Interviewer: The target is a bacterial DinB-like domain-containing protein: MSERQAFLSAWERETATTLKVLRAYPGAKEAMKPHDTCRSAKELAWTFAVEGVAGAAAVQGEFKFPPPNMPKMPENWQGTLGEVERAFKKMADEVRKVDDRQLSTTIKFYTAPKQLGDVRRQDFLWLMLNDMIHHRGQFSVYLRMAGGKVPSIYGPSKDEP

The starting nanobody, numbered sequentially, is: QVKLQQSGGGLVQPGGSLRLSCAASESLSAAIDVGWYRQAPGNQRELVATIEGFFFTRYADSVKGRFTISRDNAKNTVYLQMNNLEPGDTAVYYCNLEMMYIYAGRGAYWGQGTQVTVSS

The predicted pose of the binder on its target:
């Protein structure tokens, strides 16, 4: 299995799991924050759209934060969820259009404080996947605090034995 | 090694305005969260304003409608525009950046602090 194929398989599997968690969240509590210094549930959910759009841009050789052509965060939960779904699909679709050679091309980007290094497009895609999994972990706490049931992610949860 | 240089504080009358600046020694292209915090003597540091996930501005209730956070990635600088200042805004103000690096992960950096004093 090529690195591209391994990434695409992981991306599609992990984004399906993330959407399962997001769909379990009670939309009426989109403004809930675990602490006044935290993002709201809707704002945290929006980071998933940013990761998908940024990854899709990186396939095309653009390493920017915020990503170019990022849509505005929708006014409500359902719109936000729809944009997350679209961004996840867009990333997968862009990866399908290219090969490992294209993903092995590099662009200068920060690898550490004050260090520009050669970063493969594929490296940036792995960063977006890792960041999505990190934020999904945070969001599961929001879900439990909002009274929702946390779905099984990598195995049984307290709510899905 | 990443340095945040703050400027723009000082003494101002109630109702006055100040603009705080926080210039970073490297590109803000890696800065996922930026913010301003303040600390009065004897108090804990409190959130004033943040831009999180590049897009989400948040303000403490005490400053809503009076303060505006912004970032200028081209100048590697974060700003806090402070209008209609009140004596309760007197504090040392700190900027904060959270950076994401592709291999080194996340790092948080704080500016040196800028005194703001609002007195009649």
């Amino acid at each position: 299995m090529s690195e591209r194929q391994a990434f695409l398989s992981a991306w599609e599997r992990e984004t399906a799991t993330t959407l399962k968690v997001l769909r379990a969240y009670p939309g009426a509590k989109e403004a809930m924050k675990p602490h006044d210094t935290c993002r709201s549930a809707k704002e945290l959910a929006w980071t998933f759209a940013v990761e998908g759009v940024a990854g899709a841009a990186a396939v095309q050789g653009e390493f920017k934060f915020p990503p170019p052509n990022m849509p505005k965060m929708p006014e409500n939960w359902q719109g936000t969820l729809g944009e997350v779904e679209r961004a996840f699909k867009k990333m997968a679709d862009e990866v399908r259009k290219v090969d490992d050679r294209q993903l092995s091309t590099t662009i200068k980007f920060y690898t550490a404080p004050k260090q520009l290094g050669d970063v493969r497009r594929q490296d940036f895609l792995w960063l977006m996947l890792n960041d999505m999994i990190h934020h999904r972990g945070q969001f599961s706490v929001y879900l439990r605090m909002a009274g929702g049931k946390v779905p099984s992610i990598y195995g049984p949860s307290k709510d899905e034995p | 090694q990443v340095k945040l240089q703050q400027s723009g504080g000082g003494l101002v009358q109630p109702g006055g305005s100040l603009r705080l600046s926080c210039a970073a020694s490297e590109s803000l292209s890696a800065a996922i969260d930026v913010g301003w915090y303040r600390q009065a003597p004897g108090n804990q540091r409190e959130l004033v304003a943040t831009i999180e996930g590049f897009f989400f501005t948040r303000y403490a209730d005490s400053v809503k409608g009076r303060f505006t956070i912004s970032r200028d990635n081209a100048k590697n600088t974060v700003y806090l525009q402070m209008n209609n200042l009140e004596p309760g805004d007197t504090a040392v103000y700190y900027c904060n950046l959270e950076m994401m690096y592709i291999y080194a992960g996340r790092g948080a950096y704080w500016g040196q602090g800028t005194q703001v004093t609002v007195s009649s």

Designer: Every structure and ranking here comes from prediction, not measurement.

Interviewer: What does the first step, S27L/S29V/R106S, do?

Designer: It ranks lower, with no reliable pose. Originally, S27 in CDR1 rests on target Y110, S29 grazes that area, and R106 in CDR3 forms a salt bridge with target D131. The three effects cannot be separated.

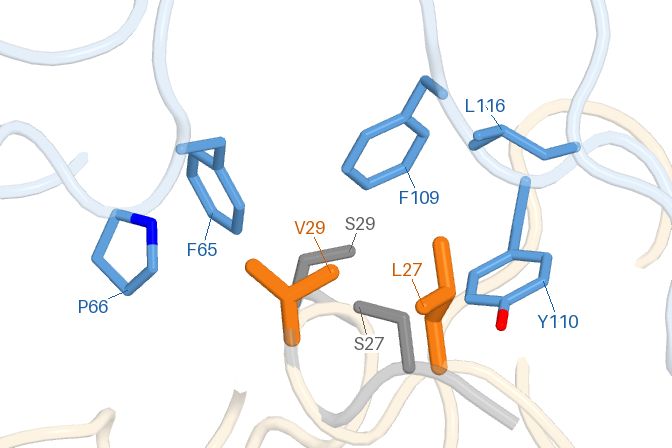
S29V and S27L near target F65, F109 and Y110, with old side chains gray, new ones orange and target residues blue. Here and below, any dashes link polar atoms that lie close in one sampled model; the text counts only contacts that most of the models share.

Interviewer: What about S27T/I102L?

Designer: The ranking holds level. T27 still meets target Y110. In CDR3, L102 keeps the backbone hydrogen bond to Y110 and lies against target F109, V119 and L127, so leucine seems to suit this greasy patch about as well. The starting design remains the current lead.

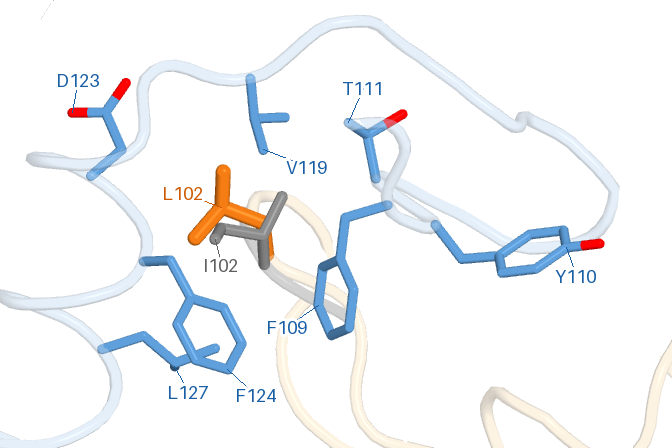
I102L among target F109, Y110, V119 and L127.

Interviewer: And S29M/F56H/I102T?

Designer: That ranks lower, and its placement is uncertain. F56 in CDR2 normally packs against target E43, W46 and M73. Making both it and I102 more polar may weaken two hydrophobic contacts, though S29M could contribute.

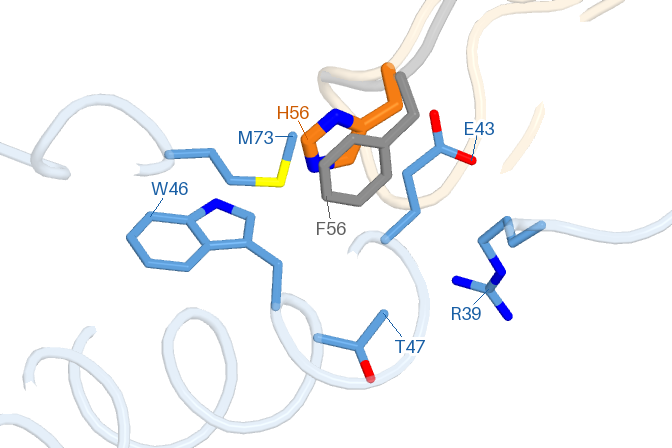
F56H, overlaid on the earlier pose, near target E43, W46 and M73.

Interviewer: How does F56Y/M100E fare?

Designer: It ranks lower, without a dependable pose. M100 in CDR3 lies against target L127 and D131, where glutamate would put charge beside a hydrocarbon and another acid. The hydroxyl added at binder position 56 may also cost something.

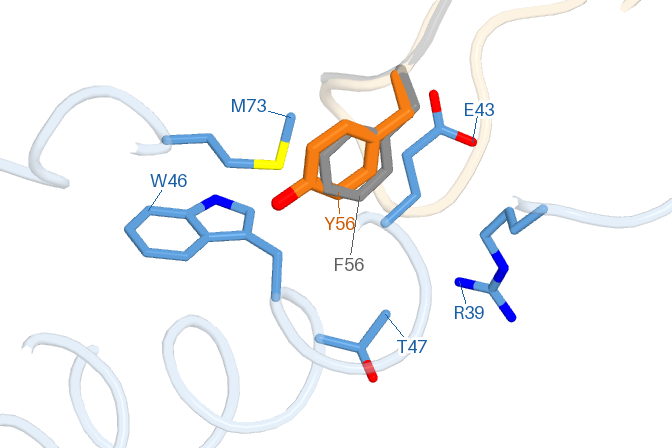
F56Y, overlaid on the earlier pose, beside target E43, W46 and M73.

Interviewer: What happens with F56R/R106I?

Designer: The design ranks lower and cannot be placed with confidence. It gives up the ring against target W46 and the arginine paired with target D131, and either loss could matter.

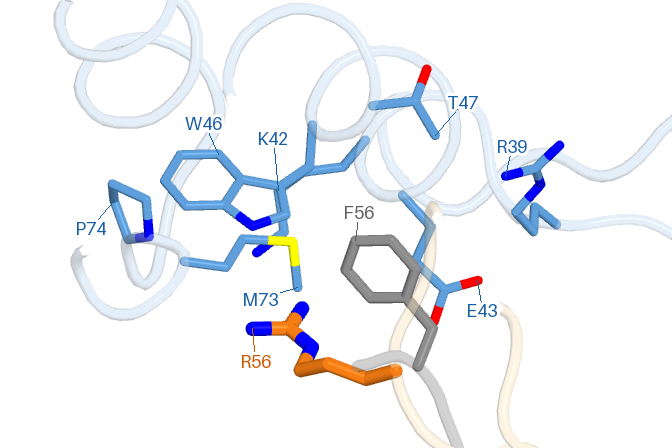
F56R, overlaid on the earlier pose, near target R39, E43 and W46.

Interviewer: And F55S/R58S/Y109I?

Designer: The rank is about unchanged, so the current lead stays. In CDR2, S55 gives up packing on target V50, P66 and M70, while S58 trades hydrogen bonds to the target backbone for one to E43. Binder position 109 has little contact either way. The original side chains appear dispensable here.

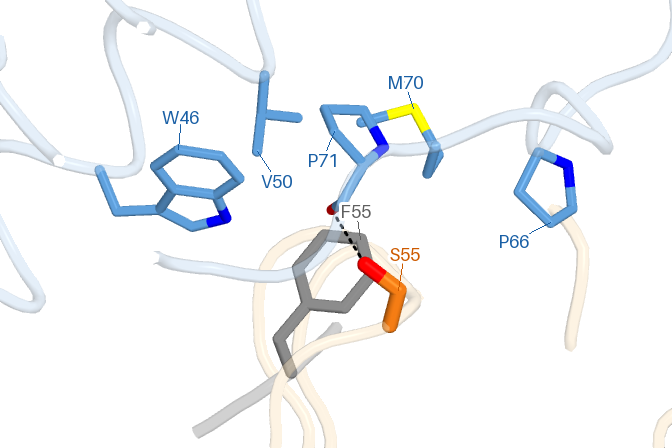
F55S near target V50, P66 and M70.

Interviewer: What does G53L/A104R do?

Designer: It ranks far higher and becomes the current lead. G53 in CDR2 only skims target R39, whereas leucine reaches R39, W46, T47 and V50. In CDR3, R104 loses alanine's backbone hydrogen bond to target T111 and makes only light contact. Filling a largely hydrophobic space is the likelier explanation, but neither substitution appears alone.

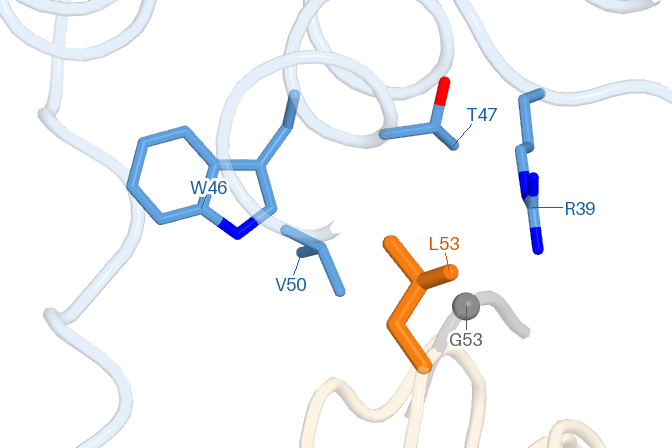
G53L beside target R39, W46, T47 and V50.

Interviewer: Then A30N/G107E?

Designer: This ranks higher, and both carry forward. N30 in CDR1 rests on target Y110 as alanine does, and CDR3 position 107 has no lasting contact either way. The contacts leave the gain unexplained.

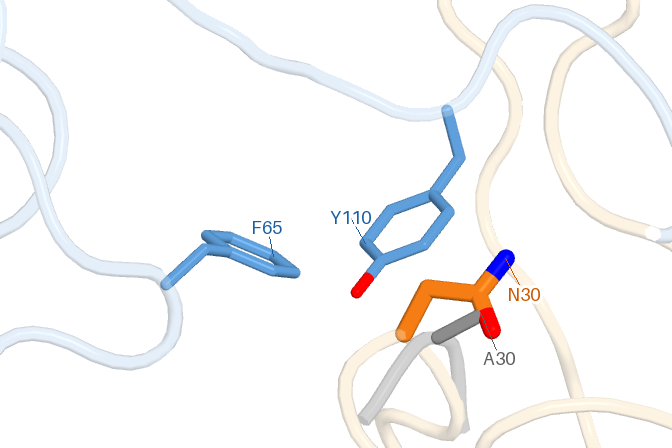
A30N near target F65 and Y110.

Interviewer: How about S29L/I102A?

Designer: The pair ranks lower. Binder residue 29 leaves target Y110 and just brushes F65. A102 keeps its backbone hydrogen bond but no longer reaches target T111, D123, F124 or L127, suggesting that alanine underfills the patch.

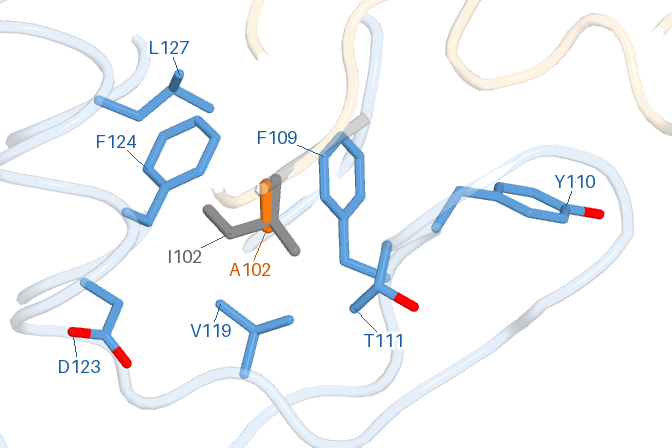
I102A among target F109, V119, F124 and L127.

Interviewer: And S27N/F54I/R104K?

Designer: It ranks far lower. In CDR2, F54 covers target F65 and P66, but isoleucine keeps only F65. K104 loosens the contact that arginine now makes with target A112, while N27 remains marginal. Either loss could be responsible.

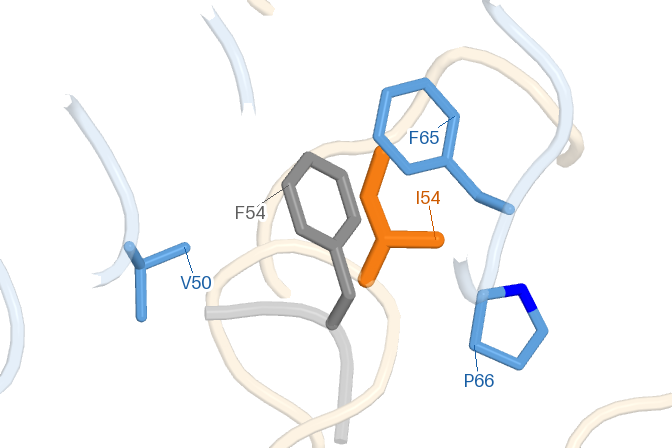
F54I near target V50, F65 and P66.

Interviewer: What comes of E52D/F55I/F56Y in CDR2?

Designer: A lower rank. The shorter D52 loses the salt bridge to target R39, I55 comes away from target P66 and M70, and Y56 keeps target M73 but not E43. Binder D33 and L53 also lose R39, so the loop seems to shift.

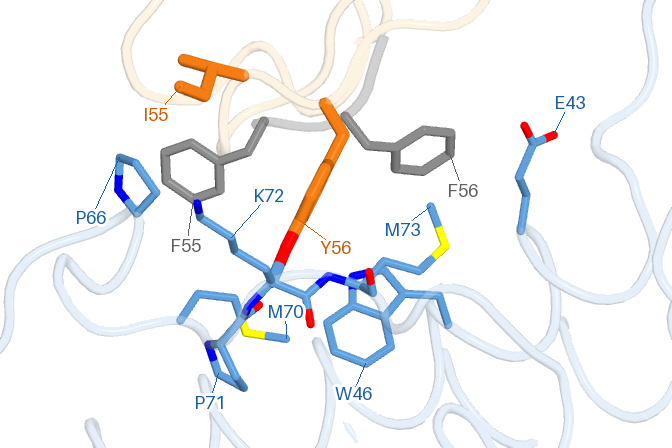
F56Y and F55I near target E43, P66, M70 and M73.

Interviewer: And Y101L/Y103S in CDR3?

Designer: That ranks far lower, with no trustworthy pose. In the current lead, Y101 lies along target residues 110 to 113, and Y103 packs against and hydrogen bonds to target D123. Leucine lacks the flat ring and serine the reach, so one or both tyrosines probably anchor the loop.

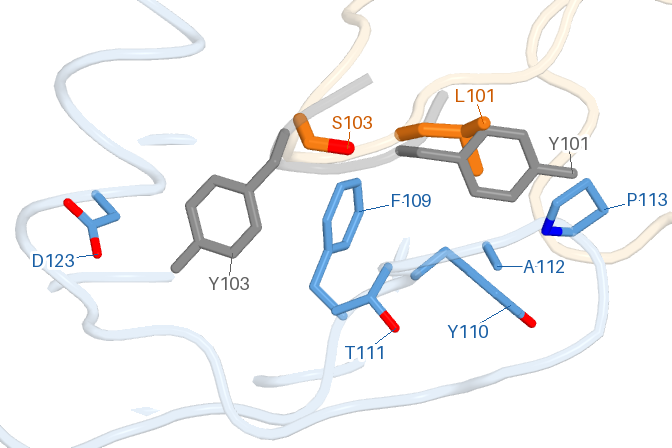
Y101L and Y103S near target Y110, P113 and D123.

Interviewer: What about E52W/I102T/R104L?

Designer: The combination ranks lower. W52 spreads over target R39, E43, W46 and M73 but cannot form glutamate's salt bridge. T102 adds a hydrogen bond to the target Y110 backbone yet loses F109, F124 and L127, and L104 makes only glancing contact. The new contacts apparently do not repay the losses.

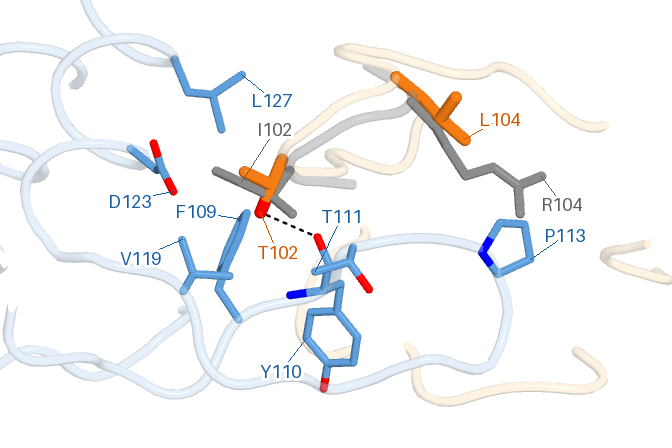
I102T and R104L near target Y110, P113, V119 and L127.

Interviewer: How does L28I/S29L/R106M do?

Designer: It ranks higher and takes over as the current lead. Binder residue 29 moves from target Y110 to P66, a suitable nonpolar partner for leucine, while binder I32 gains target F65 and R58 pairs with target E43. Neither I28 nor M106 holds a contact, so the salt bridge to target D131 is expendable here. Since S29L also accompanies I102A, that earlier drop points more toward the alanine.

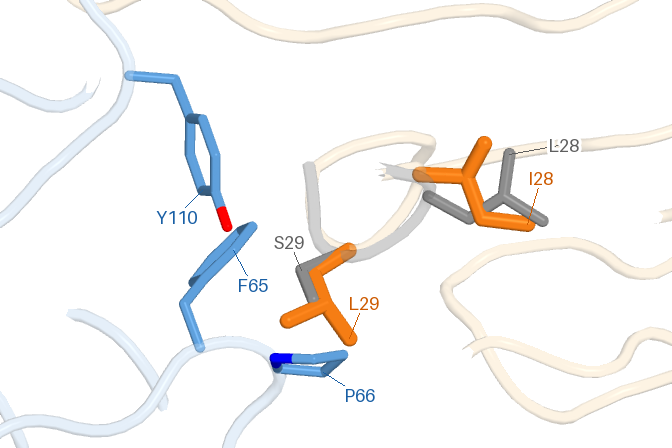
S29L and L28I near target F65, P66 and Y110.

Interviewer: And F56I/M100L?

Designer: It ranks about the same and is not kept. I56 still meets target E43, W46 and M73, and L100 still meets target F109 and L127. Hydrophobic bulk seems sufficient at both positions.

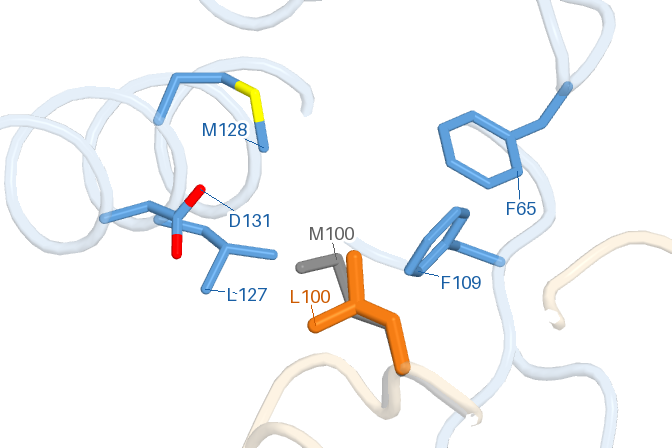
M100L near target F109, L127 and D131.

Interviewer: What does F54T/R104K do?

Designer: The design ranks far lower. T54 keeps target P66 but loses F65, and K104 slips off target A112. Both replacements of F54 come with R104K, so the ring's importance is plausible but unproven.

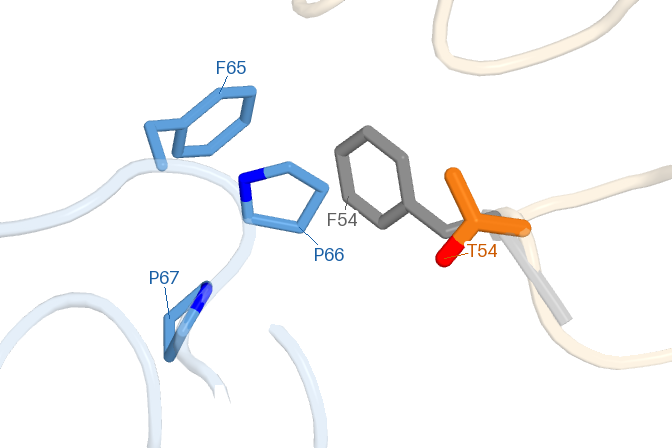
F54T beside target F65, P66 and P67.

Interviewer: How about L29Y/L53M?

Designer: These rank far lower. Y29 sits on target Y110 instead of P66. M53 retains target T47 and V50 but loses R39 and W46, hinting that branched leucine fits better, although the tyrosine may share responsibility.

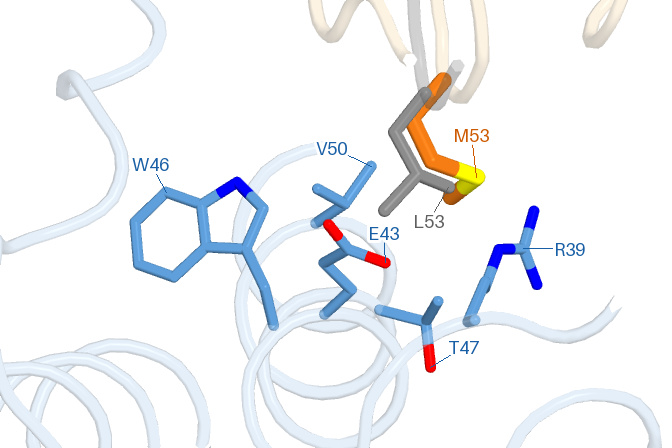
L53M among target R39, W46, T47 and V50.

Interviewer: And S27L/L29F?

Designer: It ranks far lower despite added contacts. L27 packs on target Y110 and hydrogen bonds to it through its own backbone, while F29 leaves target P66 for F65, F109, Y110 and L116. Binder E26 loses target P113. A ring may displace CDR1, but the contacts do not clearly explain the drop.

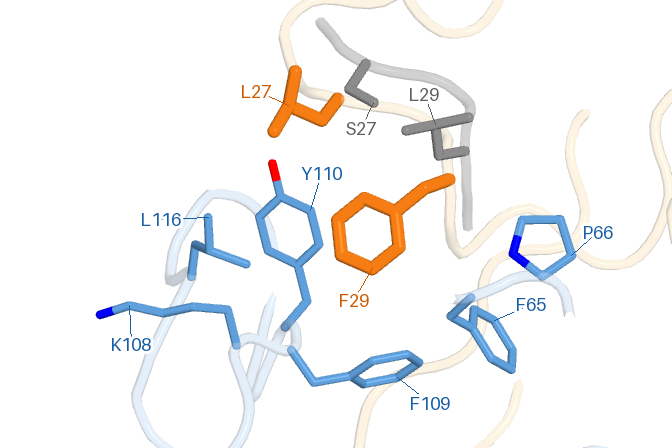
L29F and S27L near target F65, F109, Y110 and L116.

Interviewer: Which design ranks highest overall?

Designer: The one carrying L28I/S29L/A30N/G53L/A104R/R106M/G107E. It ranks far higher than the start, with a confidently predicted interface: QVKLQQSGGGLVQPGGSLRLSCAASESILNAIDVGWYRQAPGNQRELVATIELFFFTRYADSVKGRFTISRDNAKNTVYLQMNNLEPGDTAVYYCNLEMMYIYRGMEAYWGQGTQVTVSS

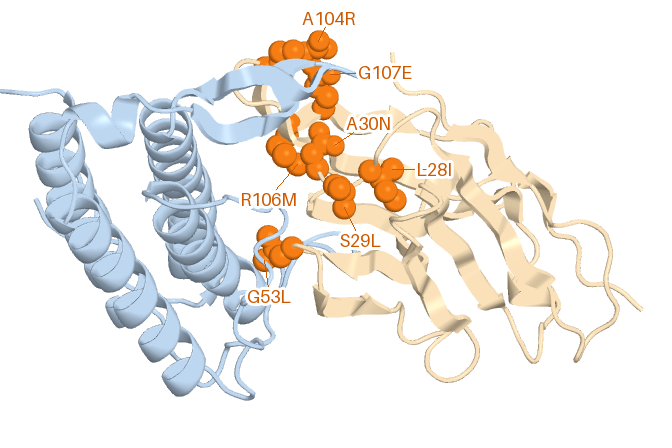
The whole final complex, with the target pale blue, the binder pale orange and side chains that differ from the start as orange spheres.

Interviewer: What does this target want from a binder?

Designer: The predictions favor covering two largely hydrophobic areas. In CDR2, that means leucine at 53 against target W46, T47 and V50, probably phenylalanine at 54 over target F65 and P66, and phenylalanine or isoleucine at 56 by target M73. In CDR3, it means methionine or leucine at 100 and isoleucine or leucine at 102, against target F109 and L127, with a backbone hydrogen bond to target Y110.

Around these, they favor tyrosines at 101 and 103 facing target P113 and D123, glutamate at 52 reaching target R39, leucine at 29 on target P66, and possibly arginine at 104.

They disfavor small or polar residues at 102, more polar ones at 56, an acid at 100, rings at 29 and lysine at 104. Every step combines substitutions, so each of these preferences is an inference.